Substitutions in a nanobody against an AraC/XylS-type helix-turn-helix domain

The target is an HTH araC/xylS-type domain-containing protein from Spirochaetota, and the sequence used here may be just one domain of it. Its site consists of a short loop, the helices on either side of that loop, and part of a helix near the C-terminus.

Target sequence: MIVTSPIPYLCLVRLKKACSLLIQTSFPVTQISQLCGFNDSNFFCKLFRRKYSESPLRYRRKMVKQQSLKT

Starting nanobody: QVQLVESGGGLVQAGGSLRLSCAASGFTISSFDSHWYRQAPGKEREWVAAILKGTGETHYADSVKGRFTISRDNAKNTVYLQMNSLKPEDTAVYYCNVASLRTDGGLYQYWGQGTQVTVSS

Modelled complex:
Amino acid sequence: MIVTSPIPYLCLVRLKKACSLLIQTSFPVTQISQLCGFNDSNFFCKLFRRKYSESPLRYRRKMVKQQSLKT
Amino acid sequence: QVQLVESGGGLVQAGGSLRLSCAASGFTISSFDSHWYRQAPGKEREWVAAILKGTGETHYADSVKGRFTISRDNAKNTVYLQMNSLKPEDTAVYYCNVASLRTDGGLYQYWGQGTQVTVSS
Repeated sequence: MIVTSPIPYLCLVRLKKACSLLIQTSFPVTQISQLCGFNDSNFFCKLFRRKYSESPLRYRRKMVKQQSLKT
Repeated sequence: QVQLVESGGGLVQAGGSLRLSCAASGFTISSFDSHWYRQAPGKEREWVAAILKGTGETHYADSVKGRFTISRDNAKNTVYLQMNSLKPEDTAVYYCNVASLRTDGGLYQYWGQGTQVTVSS
């Protein structure tokens, strides 16, 4: 698996589910990784950062703040 | 005053059942995600189950799926954990937790004091 290759489709589906859980629930990041089908939360965080350019926790803070400002 | 009080723990034989209750006072429990955690002696606290605010969607750890059921009674302001087919490895102190996202993305949380569940062979 090379750094420039596309993220596998199954992993993209799991990452999209993780984004929803991050902004709609209070689950800790480690539980979100497990609920999305990742066995290794370190791998989840690396893959999430590769896709979204930030950690899951930073993404949550940003997206929740953006939603509150739009209301 | 915000308070979570767990009850229903006790000693039960393997294969048996218990129902834990988590009664909330000072706030509306359905406005928060509700969680059950457990901690066995010498182990890290382990997430067990959740019921989400609003819709009441439920989620379970793999180790308890099919045996445990989380539910919420909004009229009684109480969350339950029905535990069936109990095993000795389910022995732990069970904690109720409620949590919600703050507008800055942090978590607002409350924990109960816990109730002991002991499963004997």

Residues are numbered sequentially along each chain, not by an antibody numbering scheme. All structures and all effects on binding described here come from computer prediction, with no laboratory measurement behind them.

At the start, the nanobody gathers around the target's T25, S26 and F27. Nanobody D33 and H35 in CDR1, and the backbone of A99 in CDR3, hydrogen-bond to S26, while H35 and the CDR2 residues A50, L52 and H59 pack against F27. Framework W47 meets the target's Q31, and L101 in CDR3 lies against its I23, T25 and R60. Each round makes substitutions in the running best and compares the variant with it.

Round 1. With F32Y/G54R/S100T/L107R, computed binding goes up. The clearest change is in CDR3: L107 only packed against the target's S26, whereas R107 hydrogen-bonds to the S26 backbone and packs against the target's P28. Arginine plausibly suits this exposed loop because it pairs a long aliphatic stem with a tip that donates hydrogen bonds. Position 32 in CDR1 and position 54 in CDR2 make no steady contact before or after, and T100 grazes S26 just as serine did. Nanobody L101 gains contact with S26 and loses it with I23. No single substitution can take the credit, and all four enter the running best.

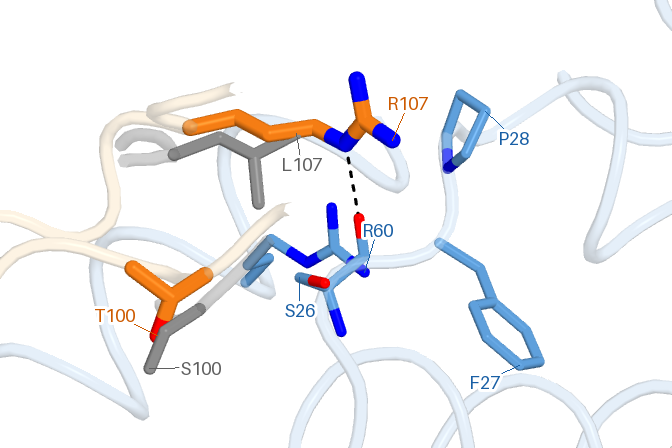
L107R and S100T beside the target's S26, F27, P28 and R60, with old side chains in gray, new ones in orange and target residues in blue. Each close-up shows one of several predicted models, with close polar atoms joined by dashes; the text follows the consensus of the predictions, so the two can differ.

Round 2. D104Q is expected to reduce affinity. The CDR3 aspartate brushed the target's R61 and K65, and the neutral glutamine has no steady contact, although nanobody R107 picks up packing against S26. Such faint contacts do not establish why the variant falls behind. The running best keeps D104.

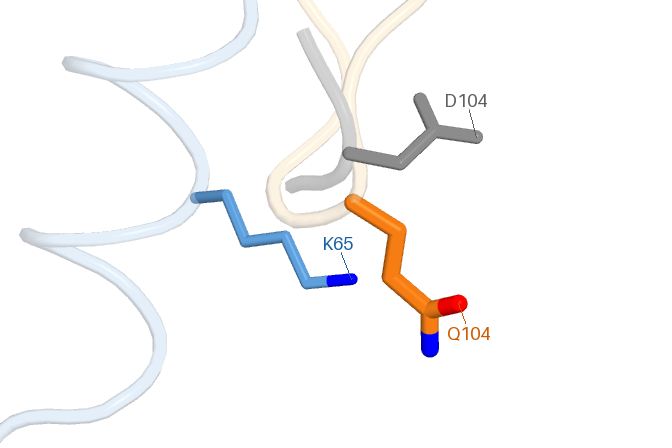
D104Q, shown with the target's K65.

Round 3. L52A/G106Y raises computed binding. In CDR2, alanine gives up the packing that L52 made against the target's T25 and F27, while nanobody D33 now packs against F27. In CDR3, G106 had no steady contact, but Y106 lies against the target's R61. An aromatic ring is a good partner for arginine's flat, charged end, and the smaller residue at 52 may let the target loop settle closer to CDR1. Either or both could account for the gain, and both are carried forward.

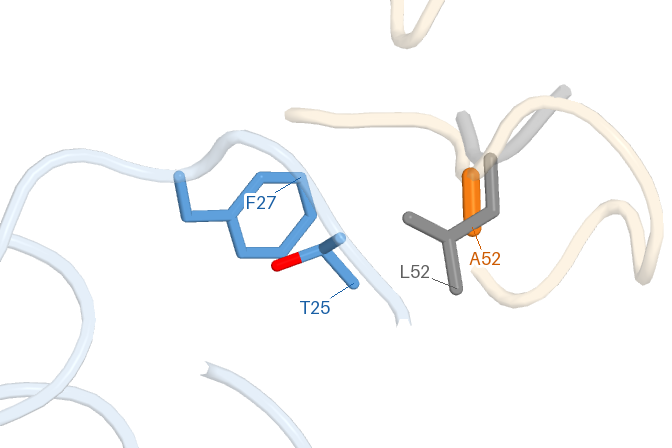
L52A, shown with the target's T25 and F27.

Round 4. Computed binding drops sharply with D33E/A99Q, and the model can no longer place the nanobody with confidence. D33 had packed against the target's T25 and F27 and hydrogen-bonded to both the side chain and the backbone of S26. The backbone of A99 had bonded to S26 too. Glutamate keeps the charge but reaches one carbon farther, and glutamine is much bulkier than alanine, so either might crowd this close fit. The pair is discarded.

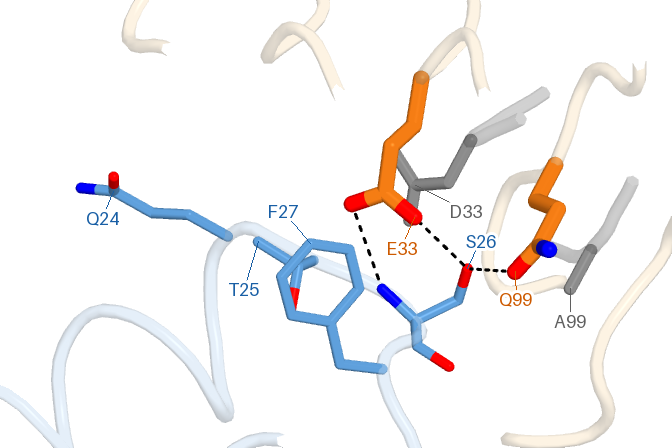
D33E and A99Q beside the target's Q24, T25, S26 and F27.

Round 5. K53T is expected to enhance affinity. Neither lysine nor threonine at this CDR2 position has a steady target contact, but the neighboring R54 now packs against the target's Q24. The effect therefore seems indirect: a shorter, uncharged residue may help the loop present R54 to the target. T53 joins the running best.

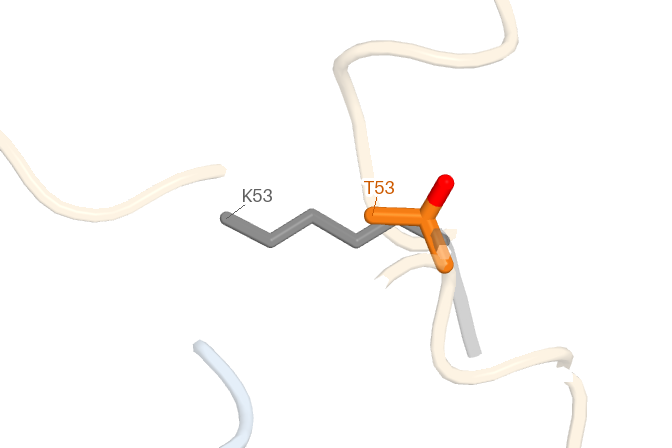
K53T, with no target residue near enough to be drawn.

Round 6. D33V brings a large fall in computed binding and leaves no reliable pose. Valine is close to aspartate in size, but its side chain cannot form the hydrogen bonds that D33 makes to the target's S26. Because this substitution stands alone, it shows that the prediction depends heavily on position 33. Together with round 4, it suggests a need for a short side chain that accepts hydrogen bonds. D33 stays.

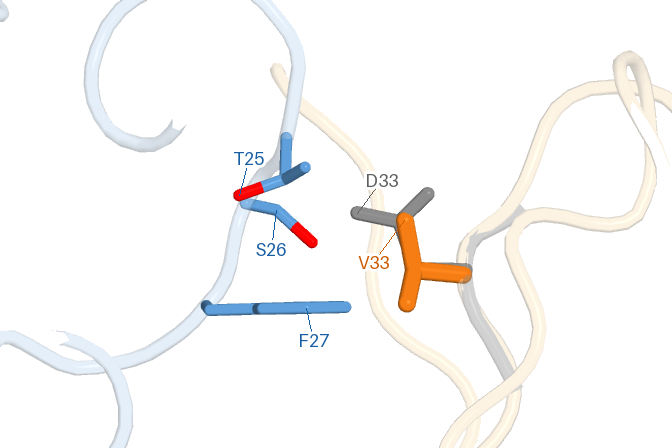
D33V with the target's T25, S26 and F27, the variant laid onto the earlier design's pose.

Round 7. T28S leaves computed binding about the same. This CDR1 position has no steady target contact with either residue, so losing a methyl group plausibly matters little. The running best retains T28.

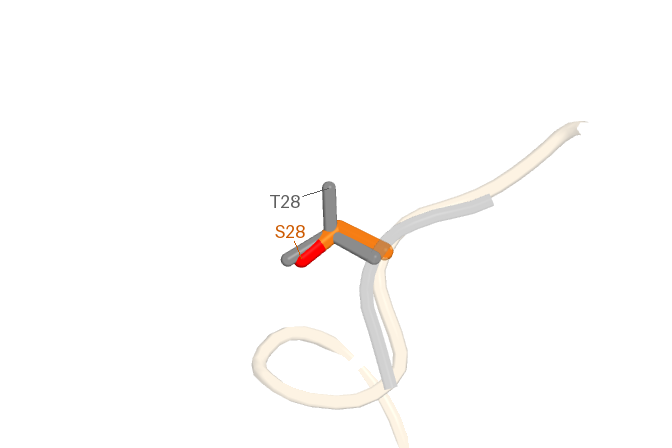
T28S, with no target residue within drawing range.

Round 8. G105L is expected to reduce affinity greatly. The CDR3 glycine sat lightly against the target's R60, R61 and V64, yet the larger leucine makes no steady contact. Nanobody Y106 also loses its packing on R61, and a new hydrogen bond from R54 to the target's Q67 does not make up the difference. Glycine probably allows a close approach to the helix, or a backbone turn, that leucine cannot match. G105 is kept.

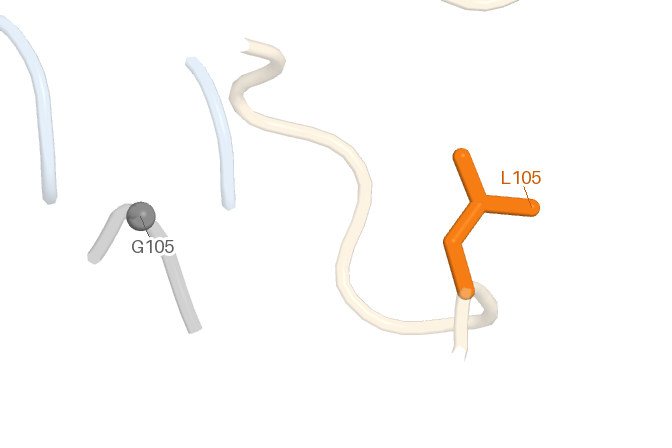
G105L, with the old binder laid onto the new pose and no target residue close enough to be drawn.

Round 9. With I51V, computed binding is essentially unchanged. The CDR2 isoleucine only skimmed the target's F27, and valine has no steady contact. That marginal touch appears to contribute little, and the running best continues with I51.

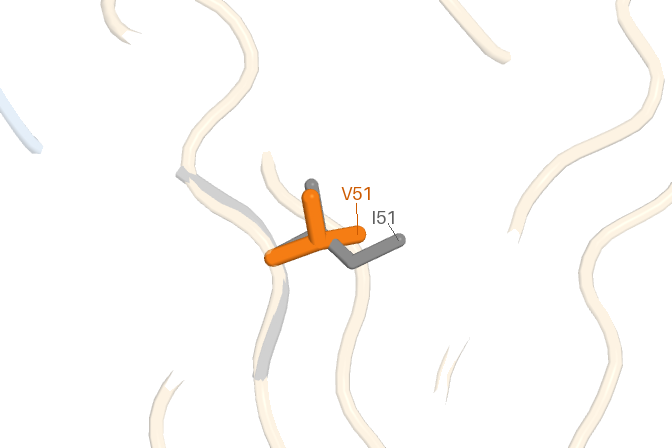
I51V, with no target residue near enough to show.

Round 10. R54M/R102P sends computed binding far down, with no dependable pose. R54 had packed against the target's Q24, and R102 had just reached its V64. Methionine removes the charge and hydrogen-bond donors from position 54, while proline restricts the CDR3 backbone at 102. Either could be responsible, and neither is adopted.

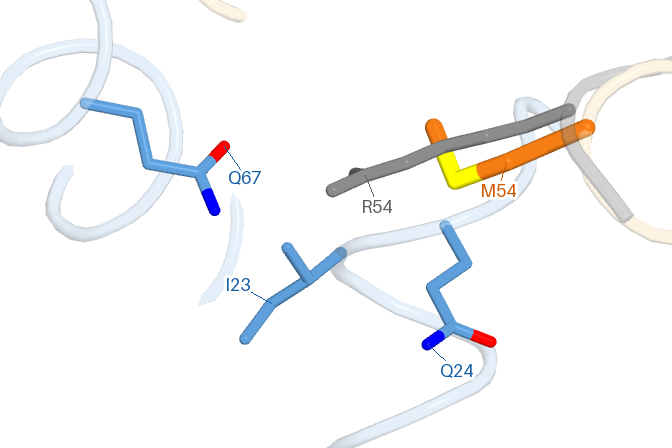
R54M beside the target's I23, Q24 and Q67.

Round 11. For T100S/L101R/G105Y/Y106S, a large loss of affinity is expected, and the model finds no convincing placement. T100 had only light contact with the target's S26, but L101 had packed against S26 and R60, G105 had lain close to the C-terminal helix, and Y106 had packed against R61. The variant puts a positive charge where leucine met R60, removes the ring from 106 and adds bulk at 105. That last change echoes round 8, though the causes cannot be separated here. The running best is unchanged.

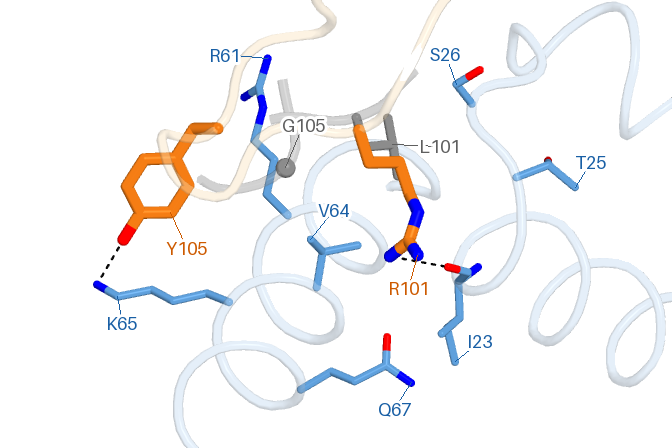
L101R and G105Y among the target's I23, T25, S26, R61, V64, K65 and Q67.

Round 12. Computed binding goes up with T100S/R102D/D104R. These CDR3 contacts are all faint: position 100 still grazes the target's S26, position 102 still grazes V64, and R104 brushes R61, V64 and K65 where D104 brushed only R61. The contacts do not explain the gain. An arginine beside R61 and K65 also argues against reading round 2 as a simple need for negative charge at 104. The exchange of charges within the loop may instead affect its shape. All three substitutions are carried forward.

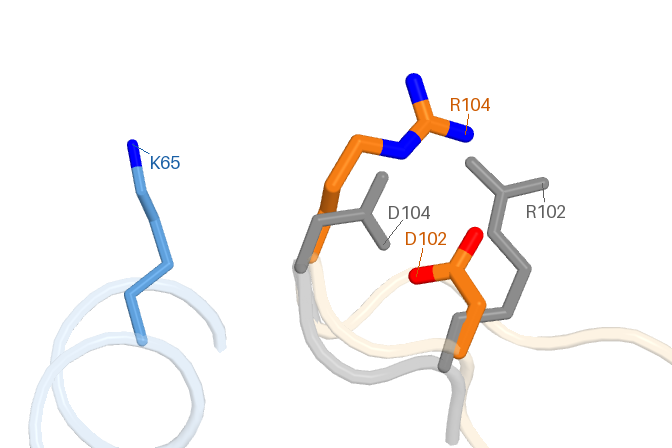
D104R and R102D, shown with the target's K65.

Round 13. A52L/S100T/R104D lowers computed binding steeply. Each substitution restores a residue from an earlier running best. L52 again packs against the target's T25 and F27, which alanine hardly reached, but nanobody R54 loses its packing on Q24. The light contacts at 100 and 104 stay as they were. Leucine may hold CDR2 away from Q24, which would fit round 3, or D104 may sit poorly near the acidic D102. Added packing at one position evidently need not improve the whole, and the variant is set aside.

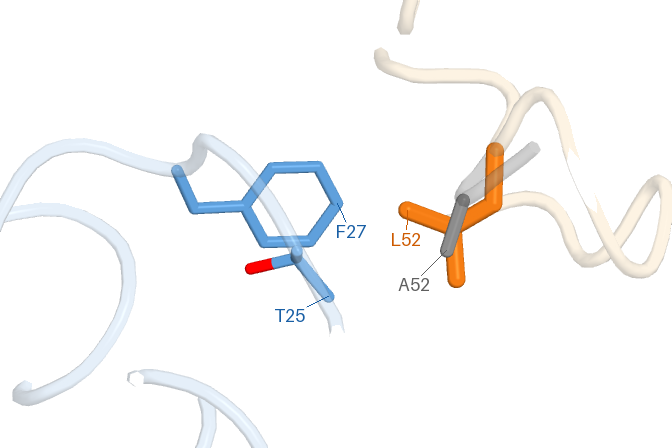
A52L beside the target's T25 and F27.

Round 14. H35Y is expected to weaken affinity substantially. In the running best, this CDR1 histidine packs against the target's F27 and hydrogen-bonds to Q31. Tyrosine keeps the F27 packing and bonds to S26 and the F27 backbone, but loses the link to Q31. The new bonds look attractive, yet the larger ring may strain the fit around the target loop, or the Q31 bond may matter more. H35 remains.

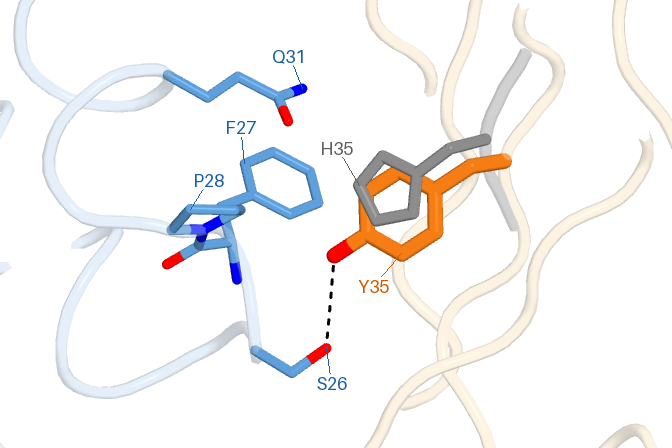
H35Y with the target's S26, F27, P28 and Q31.

Round 15. With R54Q/H59K/R107H, computed binding falls a long way, and the nanobody adopts a different pose. R54 had hydrogen-bonded to the backbone of the target's I23 and packed against Q24, while R107 had held S26 and P28. Neither shorter replacement makes a steady contact. In CDR2, H59 had packed against the target's F27 and L35, whereas K59 meets its L10. Losing several supports at once probably releases the original pose, so none of these substitutions is kept.

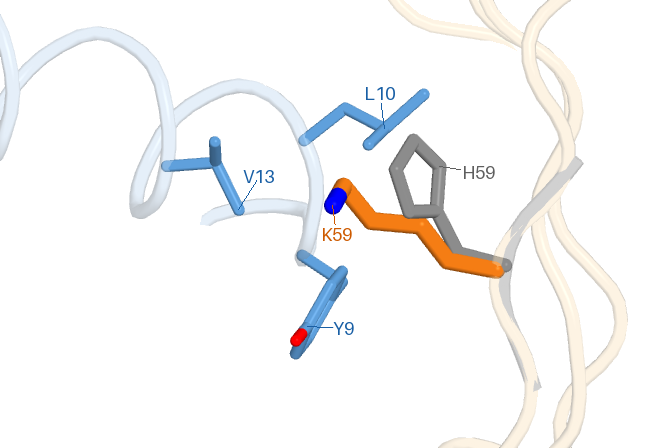
H59K with the target's Y9, L10 and V13, the old binder laid onto the new pose.

Round 16. S31T/R104D/Y106R/R107D is expected to cut affinity severely, and no trustworthy pose emerges. S31 in CDR1 had no steady contact, and R104 only light ones. Y106R replaces the ring against the target's R61 with a like charge, and R107D removes the long donor that reached the S26 backbone. These two are the likeliest causes, though neither is tested alone. The running best stands.

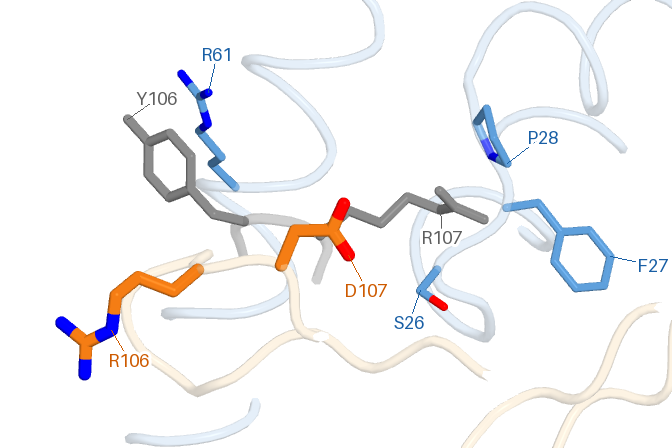
R107D and Y106R beside the target's S26, F27, P28 and R61.

The best design overall comes from round 12 and differs from the start by F32Y/L52A/K53T/G54R/R102D/D104R/G106Y/L107R. Its computed binding is far better than that of the starting nanobody, and its predicted interface is moderately confident.

Final nanobody: QVQLVESGGGLVQAGGSLRLSCAASGFTISSYDSHWYRQAPGKEREWVAAIATRTGETHYADSVKGRFTISRDNAKNTVYLQMNSLKPEDTAVYYCNVASLDTRGYRYQYWGQGTQVTVSS

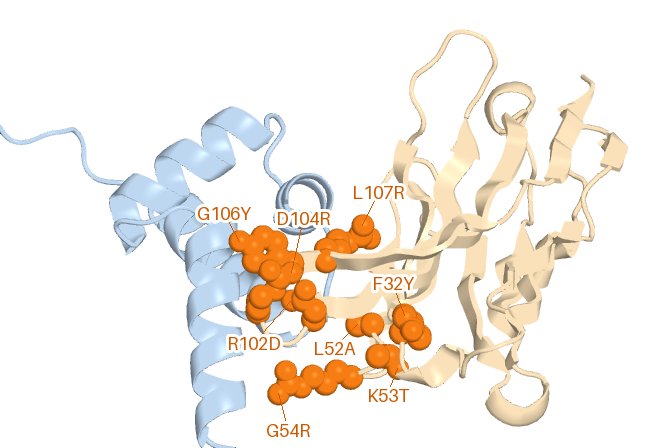
The whole final complex, with the target in pale blue, the binder in pale orange and the side chains that differ from the start as orange spheres.

The predictions favor a binder that grips the target's S26 with hydrogen bonds and surrounds F27 with compact packing. On the nanobody, that means a short acceptor, D33, and the backbone of A99 at S26, with H35 linking F27 to Q31. A50 and the rings of H59 and W47 cover the target's F27, Q31 and L35 between them. At the edges, the favored design uses long donors, R54 and R107, to reach the target backbone at I23 and S26. Along the C-terminal helix it places a hydrophobic L101 against R60, a glycine at 105, and an aromatic Y106 against R61. Threonine is preferred to lysine at 53, and alanine at 52 fits the results, although support for 52, 54, 101, 106 and 107 comes only from combined substitutions.

The predictions argue most directly against a nonpolar residue at 33, a larger ring at 35 and bulk at 105. They also discourage stripping several edge contacts at once, or choosing charges at 102 and 104 merely to oppose those of the nearby helix. Conservative substitutions at 28 and 51 are predicted to make little difference.